Side-chain swaps in an antibody Fv against a DUF3067 family protein

The target is a DUF3067 family protein from unclassified Synechococcales: MTGQAFHQLMLGKWGRSYDVQLRKTQGKIFVQIMWKFWGQASYPRGLEAHLEHLTEVGNYIQALGMVESFQAAVSQAKGHPRIGKAISIPLDVDLGDRASEWMLND

The starting heavy and light chains, each numbered sequentially: VH: EVQLQESGPSLVKPSQTLSLTCSVTGVSIKTEFGNWIRKFPGNKFEYMGYILIKFLAYYNPSLKSRISFTRDTSKNQFYLKLNSVTTEDTATYYCAILKRFIWGAGTTVTVSS VL: DVVMTQSPVSLPVSLGDQASISCRSSQSLLDKKGNNQLHWFLQKPGQSPKLLIYKASKRVSGVPDRFSGSGSGTDFTFKISRVEAEDLGVYFCFQTIKAPLTFGGGTKLEIK

Folding the sequences together gives this model.
């Protein structure tokens, strides 16, 4: 998933393009959609740096074969990120023929 | 065309650390799973594990804490370290991108006094 | 770990013969999507492994149709309908249903 596509996905869902991060918590991997967003005064990235960051995270989602399921999870998410309460989307490593090779462990 | 090449020592003494490099051309390793597999004498393959990023790695439990993987995306390389080797670690070591089923030619490592 | 049992260990043939190789797993290799996560590759001396059959029965693009695979669950067969000289080498099955990936012990295809 390109950073531009990731950016537009969040704009379409929430009207804001949020900061994102990959996190490992209790042996599980999540994409966390954070409460800071591009264009906010306290957000340190300009558009180019923001899109590059989204591209990096989007590349890992694509490597895990999870682009479509991630897009669906964003579309189905209830609410928006708030201070102290990110939207956490789990990554499930079903990579077609080789899902067990790329399953995350604790 | 995607190509992988293993490099490192052909002879390692017992108790030392084996360090191998996989150099990749034709594709960026940034979004590829870098796998390590070894083949013992007698046609016995052992899957060692993979790395995608620092916390997205798998290590075969049979190797326990002896093994670690790292990578350098600027050099398009990924790496194997195997600690405390014994003669039972004598094998041909392969790096691979298994999603594409592309393997290096392998490098034979002998562990001997 | 999933144990893969491959037989025979050595398979001497004449050119033009049919060859048949068995691979059995200690647990089902059938995934939730109905795919058998069992694959076949050939390794010739000094060469990289070459994938021939994936998901039990699917032939890799460019692999001749004399190569075939069949089976499901725990019992799988690889066949060469008419062996050619270029087919000589060691054949392996391996599974991708559960980490760690595990491999059969190999079958050496050789001329009588």
């Amino acid at each position: 998933m390109t950073g531009q596509a990731f950016h537009q996905l969040m704009l379409g869902k929430w009207g804001r393009s949020y900061d994102v991060q990959l996190r490992k918590t209790q042996g599980k991997i999540f994409v966390q959609i954070m409460w800071k967003f591009w264009g906010q005064a306290s957000y340190p990235r300009g558009l180019e740096a923001h899109l590059e960051h989204l591209t990096e995270v989007g590349n890992y989602i694509q490597a895990l074969g999870m682009v479509e399921s991630f897009q669906a999870a964003v579309s189905q998410a209830k609410g928006h990120p708030r201070i102290g309460k990110a939207i956490s989307i789990p990554l499930d490593v079903d990579l077609g023929d080789r899902a067990s090779e790329w399953m995350l462990n604790d | 065309e995607v190509q992988l090449q293993e490099s490192g020592p052909s002879l390692v003494k017992p108790s030392q650390t084996l360090s191998l490099t996989c150099s990749v051309t034709g594709v960026s390793i940034k979004t590829e799973f870098g796998n390590w597999i070894r083949k013992f004498p007698g046609n016995k393959f052992e899957y060692m594990g993979y790395i995608l990023i620092k916390f997205l790695a798998y290590y075969n439990p049979s190797l326990k804490s002896r093994i670690s993987f790292t990578r350098d995306t600027s050099k398009n390389q990924f790496y194997l370290k195997l600690n405390s080797v014994t003669t039972e670690d004598t094998a041909t070591y392969y790096c691979a991108i298994l999603k594409r089923f592309i393997w290096g030619a392998g490098t034979t490592v002998t562990v001997s006094s | 770990d999933v144990v893969m049992t491959q037989s025979p260990v050595s398979l001497p043939v004449s050119l033009g013969d049919q060859a048949s190789i068995s691979c059995r797993s200690s647990q089902s290799l059938l995934d939730k999507k109905g795919n058998n996560q069992l694959h076949w590759f050939l390794q010739k001396p000094g060469q990289s492994p070459k994938l021939l059959i994936y998901k039990a029965s699917k032939r890799v693009s460019g692999v001749p149709d004399r190569f075939s695979g069949s089976g499901s669950g725990t019992d799988f067969t690889f066949k060469i309908s008419r062996v050619e000289a270029e087919d000589l080498g060691v054949y392996f099955c391996f599974q991708t249903i559960k980490a760690p990936l595990t491999f059969g012990g190999g079958t050496k295809l050789e001329i009588k």

All structures and binding changes here are computed predictions, not laboratory measurements.

1. The first variant combines heavy L52M, I53V and L56A in CDR-H2 with heavy L98V in CDR-H3. Heavy L52 rests against target Y60, A63 and L64, heavy I53 against target Y60, and heavy L56 against target L64; heavy L98 has no steady contact. Relative to the starting sequence, the swaps make the predicted interaction much weaker. The variant cannot be placed reliably on the target, but trimming several hydrophobic side chains may leave gaps. The starting sequence remains the parent sequence.

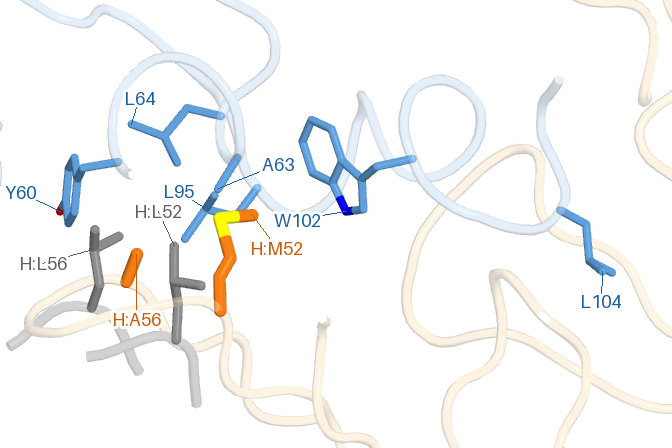
Heavy L52M and L56A near target Y60, A63 and L64, with old side chains gray, new ones orange and target residues blue. Dashes in these pictures mark polar contacts in a single prediction; the text follows the consensus of the predictions, so the two can differ.

2. Next come heavy Y50G and A57G with light T96I and A99V. Heavy Y50 contacts target W102, light T96 grazes target S100, and neither alanine has a steady partner. Think of this set as a downgrade to predicted binding. Its binding geometry is uncertain, though losing an aromatic ring and adding two flexible glycines could loosen CDR-H2.

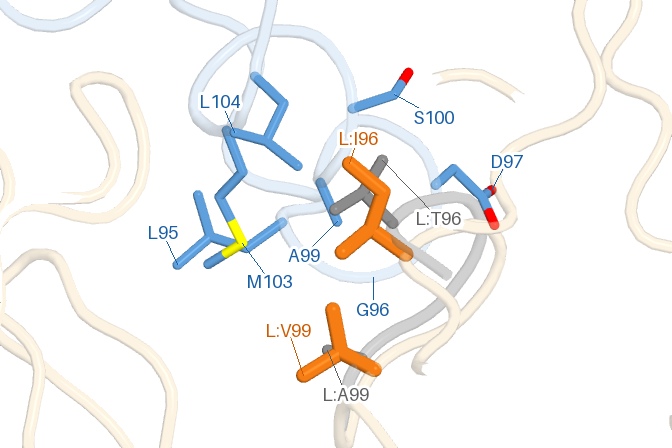
Light T96I and A99V near target G96, A99, S100 and M103.

3. Heavy K30T, T31G and F33W in CDR-H1 accompany light A99V. Heavy K30 brushes target E56 and Y60, heavy T31 meets target N59, and heavy F33 lies against target A63, L95 and W102. Once these swaps are in, affinity is expected to be higher, and this becomes the parent sequence. Heavy T30 settles against target E56 and Y60, while heavy W33 contacts target A63, L64 and W102 and hydrogen-bonds to the A63 backbone. Heavy G31 and light V99 make only glancing contacts. Tryptophan's ring NH, a donor that phenylalanine lacks, may help, but no swap is isolated.

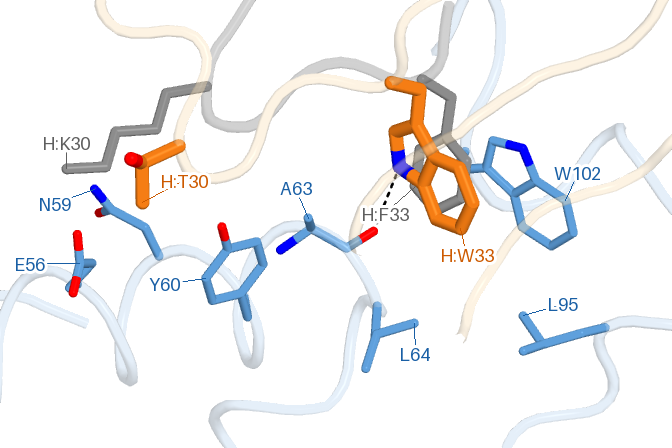
Heavy F33W and K30T with target E56, Y60, A63, L64 and W102.

4. Heavy L56I alone changes a leucine that now touches target I29, L64 and L95. Compared with the parent sequence, this variant shows a gain in predicted affinity, and the swap is carried forward. Isoleucine keeps target I29 and L64 but loses L95, while heavy F55 loses a backbone hydrogen bond to target K24 and heavy F101 leaves target L104. Branching nearer the backbone may suit this hydrophobic patch, but the contacts do not explain the gain.

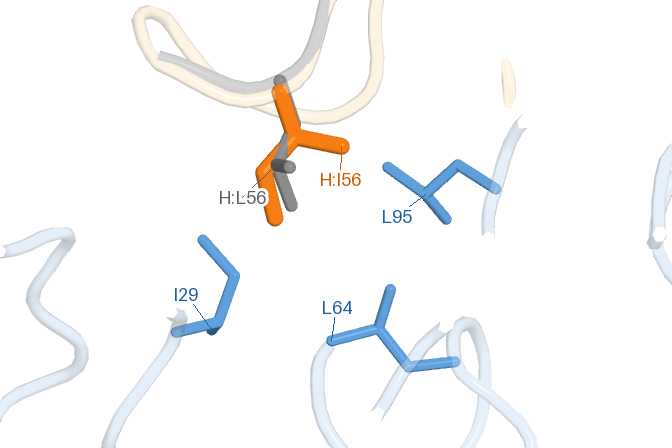
Heavy L56I among target I29, L64 and L95.

5. This variant carries heavy T30V, L52D and L98K with light F94Q. Heavy T30 and L52 lie along the target helix from E56 to L64, heavy L98 skims target W102 and M103, and light F94 contacts target M103. The swaps make the modelled interaction much weaker than the parent's. No dependable arrangement emerges; placing charges against largely nonpolar surfaces is a plausible cost.

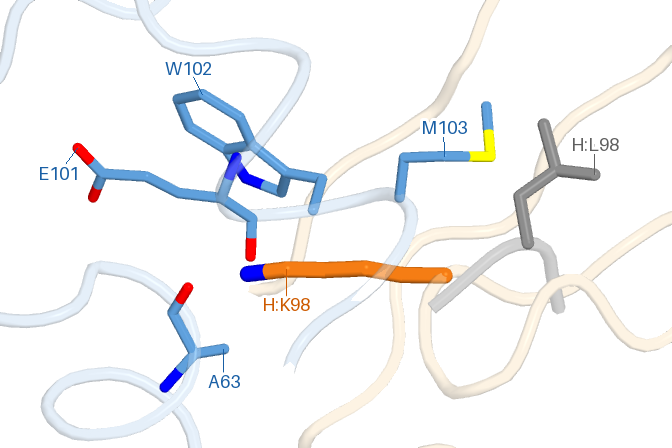
Heavy L98K, overlaid on the parent's pose, near target E101, W102 and M103.

6. Heavy F55M replaces a ring lying across target strand residues L22, R23, K24 and I29. Think of this single swap as a large downgrade to predicted binding. Methionine reaches the same residues, its backbone hydrogen-bonds to target K24, and contacts appear elsewhere with target Y60 and L104. None of that accounts for the loss, although a flexible, unbranched side chain may fit this surface less snugly.

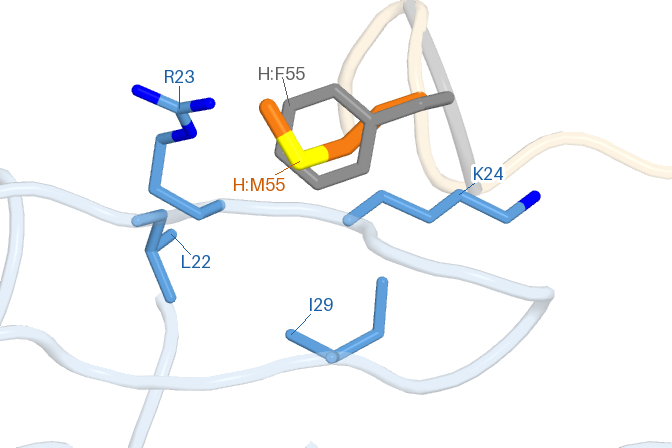
Heavy F55M against target L22, R23, K24 and I29.

7. Heavy L52N, I53L and I56V come with light F94Y. The three heavy residues together cover target I29, Y60, A63 and L64, and light F94 meets target M103. With these swaps, affinity is expected to be much lower. The new contacts are uncertain. Most of the changes look conservative, but asparagine's polar amide may be poorly satisfied where leucine sat.

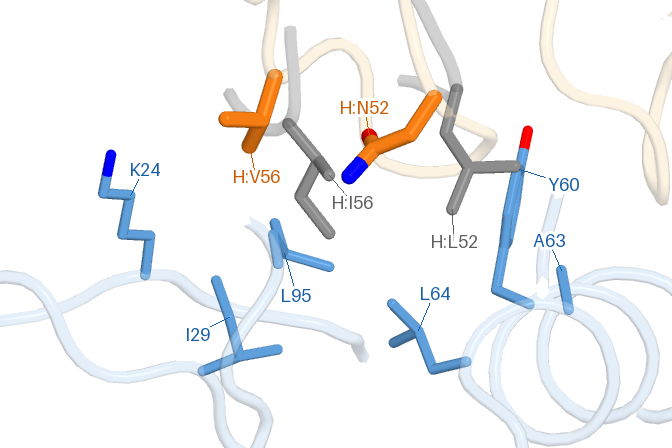
Heavy I56V and L52N, overlaid on the parent's pose, near target I29, Y60, A63 and L64.

8. Here heavy L52I and F55M join light T96V and I97V. Heavy L52 faces the target helix and heavy F55 the strands. Light T96 contacts target M103 and shares a backbone hydrogen bond with target S100, while light I97 grazes target D97. Against the parent sequence, the variant shows a large loss of computed affinity. Its placement is unreliable, and since heavy F55M is costly alone, we learn little about the other swaps.

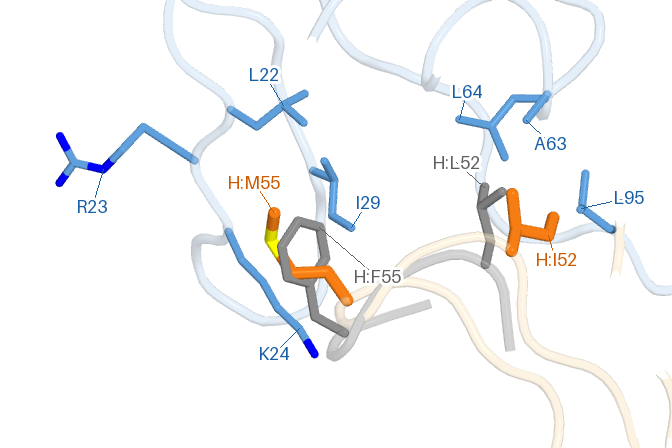
Heavy F55M and L52I with target L22, K24, I29, A63 and L64.

9. Heavy T30Q, G31T and W33F are paired with light K32S. Heavy T30 rests on target E56, N59 and Y60, heavy G31 skims the same helix, and heavy W33 bonds to the target A63 backbone; light K32 has no steady contact. The swaps make the predicted interaction much weaker than the parent's. Heavy T31 meets target N59, but heavy Q30 only brushes the helix and heavy F33 lacks the hydrogen bond and the target L64 contact. A looser hold on the helix may outweigh new contacts at target G96 and L104.

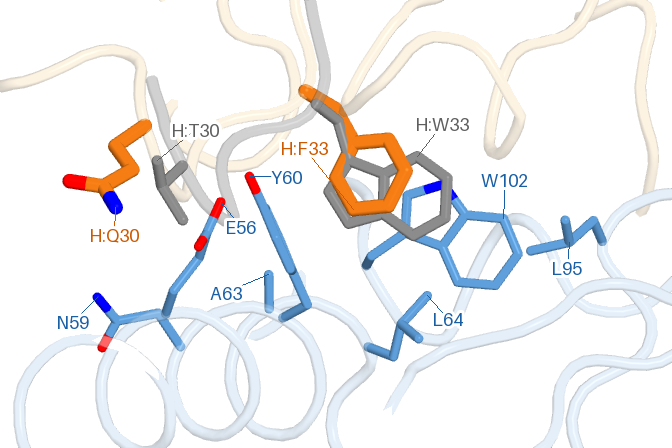
Heavy W33F and T30Q beside target E56, N59, Y60, A63 and W102.

10. Heavy T30M, G34L and L52F arrive with light Q37L. Heavy T30 and L52 both touch the helix around target Y60, heavy G34 has no steady contact, and light Q37 meets target S100. Think of the combination as a large downgrade to modelled binding. The contacts hardly change, apart from heavy M30 losing target N59, so they offer little explanation. The bulkier side chains may strain the interface or the antibody itself.

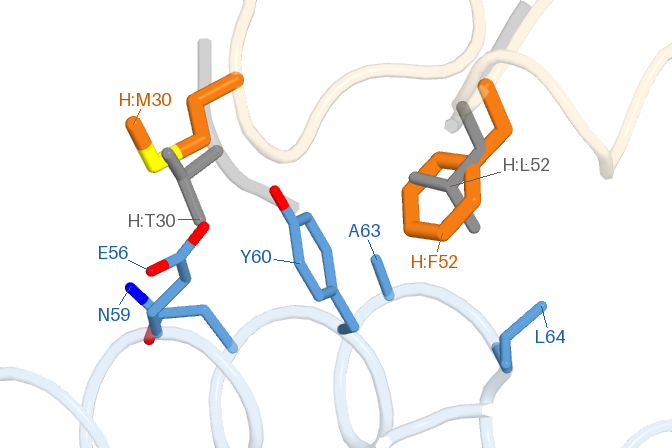
Heavy L52F and T30M along target E56, N59, Y60, A63 and L64.

11. Heavy I53M alters a CDR-H2 residue that leans on target Y60. Once it is in the sequence, affinity is predicted to be about unchanged, and the parent keeps isoleucine. Methionine retains target Y60 and also reaches target L22, while heavy F55 gains a backbone hydrogen bond to target K24. The position seems to accept another hydrophobic shape, but extra contacts need not bring a benefit.

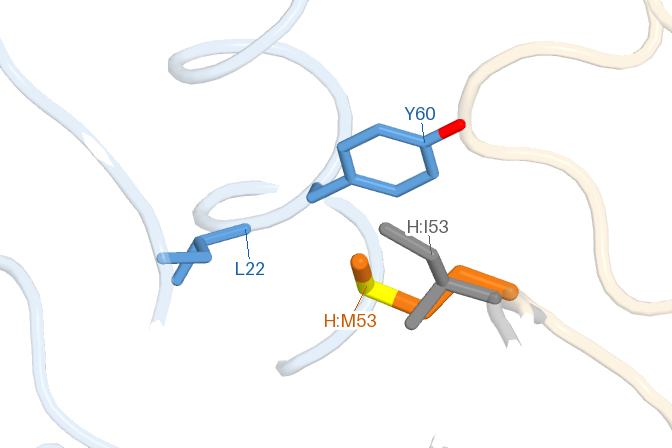
Heavy I53M with target L22 and Y60.

12. Heavy W33S, I56H, K99D and F101L span all three heavy loops. Heavy W33 touches target A63, L64 and W102, and heavy I56 target I29 and L64. Heavy K99 contacts target W102 and N105, while heavy F101 has no steady partner. Compared with the parent sequence, the variant shows a large loss of predicted affinity. The antibody shifts: heavy S33 has no steady contact, heavy H56 hydrogen-bonds to target Y60, and heavy D99 pairs its backbone with target M103. The new polar contacts probably cannot repay the lost hydrophobic burial.

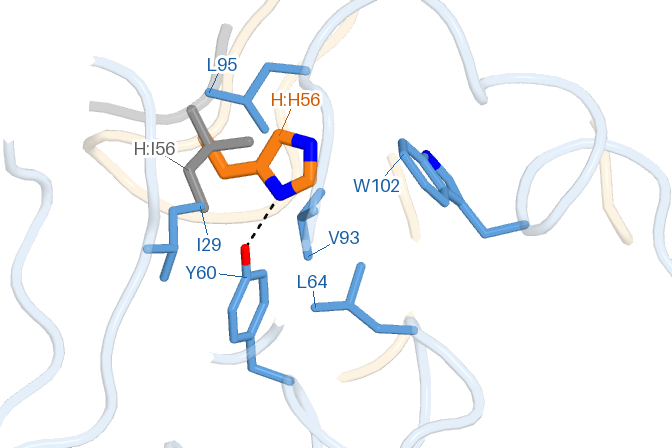
Heavy I56H among target I29, Y60, L64 and L95.

13. Heavy G31Y, W33V and F55L accompany light V99L. Heavy G31 skims the target helix, heavy W33 bonds to it, heavy F55 covers the strands, and light V99 grazes target G96 and A99. Together the swaps leave the predicted interaction about as strong as the parent's, and none is kept. Heavy V33 retains only target A63, and heavy L55 loses target I29. However, heavy Y31 spreads over target E56, N59 and Y60, and light L99 reaches target L95. The new tyrosine may partly compensate for the missing tryptophan.

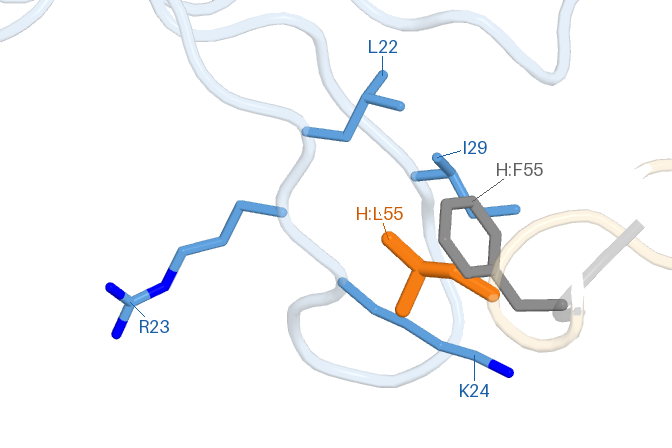
Heavy F55L against target L22, R23, K24 and I29.

14. This variant has heavy L52Y, I56V and L98A with light L101Y. Heavy L52 and I56 share target L64, heavy L98 brushes target W102 and M103, and light L101 just reaches target A99. Think of these swaps as a large downgrade to computed binding. No trustworthy geometry results. The tyrosines may crowd the interface while the smaller residues leave gaps.

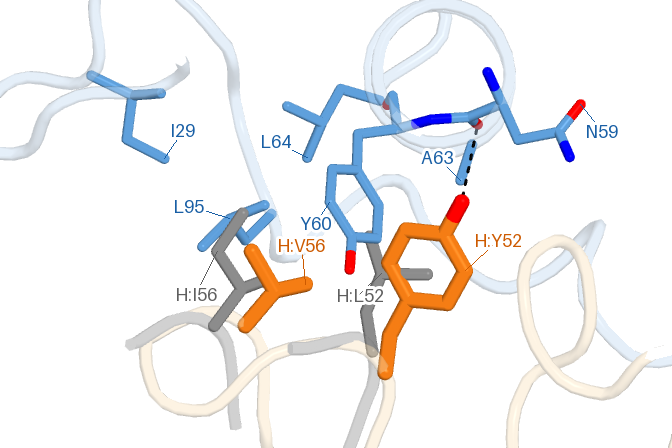
Heavy L52Y and I56V near target I29, Y60, A63 and L64.

15. Heavy Y50R joins light D31E, Y54V and T96V. Heavy Y50 grazes target L95 and light D31 target S100. Light Y54 hydrogen-bonds to target D106, and light T96 engages target S100 and M103. With these swaps in place, affinity is expected to be lower. Heavy R50 bonds to the target L95 backbone and light V96 preserves threonine's contacts, but light V54 loses the bond to target D106 and heavy W33 no longer rests against target A63. Either loss could contribute.

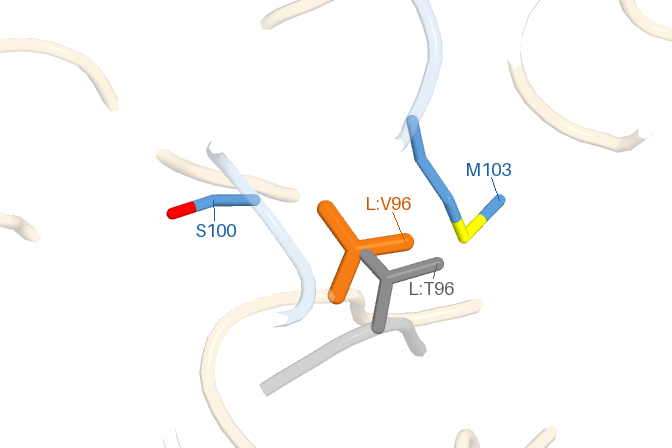
Light T96V beside target S100 and M103.

16. Heavy G31K, Y50W and L52S come with light T96V. Heavy G31 and Y50 touch the target only lightly, heavy L52 sits against target Y60, A63 and L64, and light T96 meets target S100 and M103. Compared with the parent sequence, this variant shows a large loss of modelled affinity. Its contacts cannot be assigned reliably, but small, polar serine is probably a poor substitute for leucine on the helix.

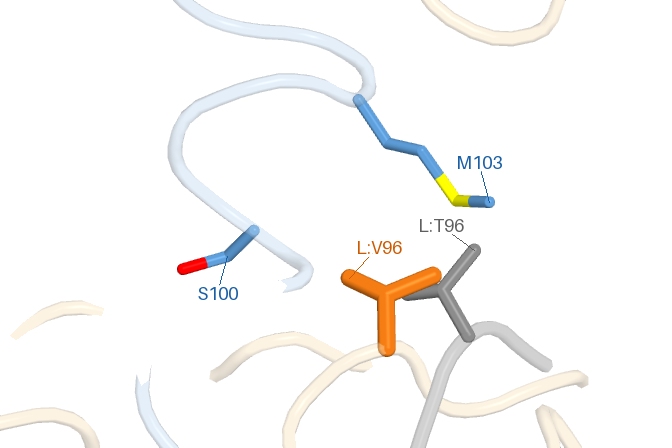
Light T96V with target S100 and M103.

17. Heavy L52Y, I56T and K99F are combined with light K55W. Heavy L52 and I56 cover the patch around target L64, heavy K99 pairs its backbone with target W102, and light K55 skims target L104 and D106. The swaps make the predicted interaction much weaker than the parent's. The binding arrangement is unresolved, though disturbing the aliphatic pair in CDR-H2 is again a plausible cause.

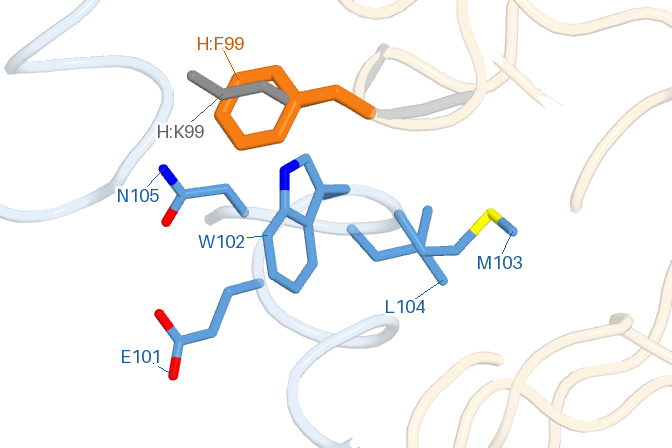
Heavy K99F, overlaid on the parent's pose, near target W102, M103, L104 and N105.

18. Heavy F101R joins light N35Y, Q37N and L101I. Heavy F101 and light N35 have no steady contacts, light Q37 meets target S100, and light L101 grazes target A99. Think of this set as an upgrade to predicted binding; all four swaps are kept. Heavy R101 brushes target L104, N105 and D106, light I101 skims target M103, and light F94 gains target L104. Light Y35 and N37 have no steady partners. Arginine's positive charge may suit the acidic target D106, but the contact is faint and no swap can be credited alone.

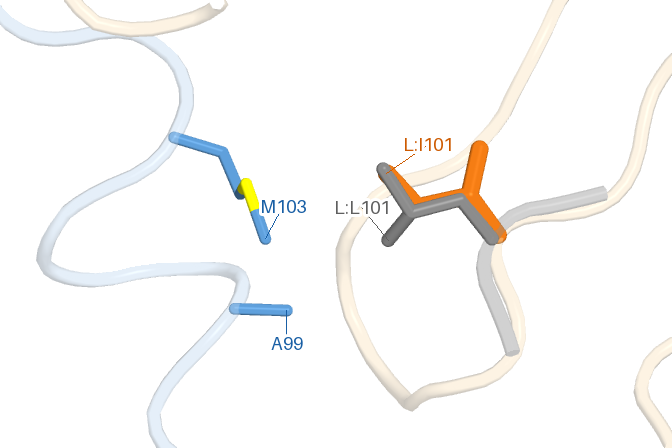
Light L101I near target A99 and M103.

Variant 18 is the best overall, carrying heavy K30T, T31G, F33W, L56I and F101R with light N35Y, Q37N, A99V and L101I. It is predicted to bind much better than the starting sequence, with moderate confidence in the modelled interface.

Its sequence is: VH: EVQLQESGPSLVKPSQTLSLTCSVTGVSITGEWGNWIRKFPGNKFEYMGYILIKFIAYYNPSLKSRISFTRDTSKNQFYLKLNSVTTEDTATYYCAILKRRIWGAGTTVTVSS VL: DVVMTQSPVSLPVSLGDQASISCRSSQSLLDKKGYNNLHWFLQKPGQSPKLLIYKASKRVSGVPDRFSGSGSGTDFTFKISRVEAEDLGVYFCFQTIKVPITFGGGTKLEIK

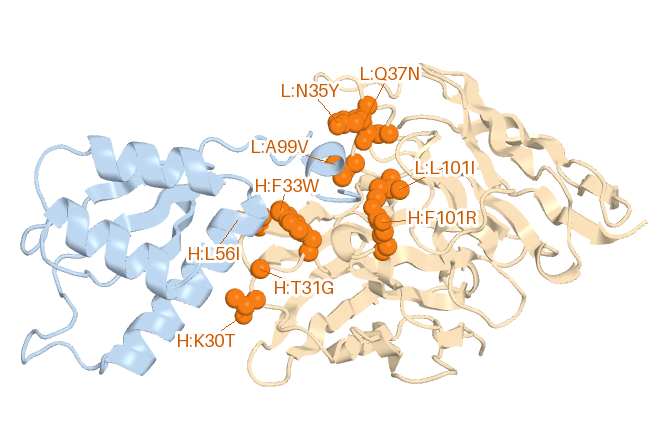
The whole final complex, with the target pale blue, the binder pale orange and side chains that differ from the start as orange spheres.

The predictions favor a closely fitted hydrophobic CDR-H2 over the target's helix and strands. That means leucine at heavy 52 against target Y60, A63 and L64, phenylalanine at heavy 55 across target L22 to K24 and I29, and isoleucine at heavy 56 against target I29, L64 and L95. Single swaps support the choices at heavy 55 and 56, and suggest that heavy 53 accepts isoleucine or methionine. Every variant replacing heavy L52 fares much worse, though always with other swaps present. In CDR-H1, the favored combination is heavy T30, G31 and W33, with tryptophan bonding to the target A63 backbone, although a variant containing heavy Y31 and V33 does about as well.

Along the target's C-terminal stretch, the favored design sets heavy Y50, L98 and K99 against target M103, and light H39 and F94 against target L104. It meets target D106 with a hydrogen bond from light Y54 and a salt bridge from light K58. The predictions argue against methionine at heavy 55 and, less directly, against replacing heavy L52, putting small or polar residues at heavy 56, or removing heavy W33 without another way to cover the helix.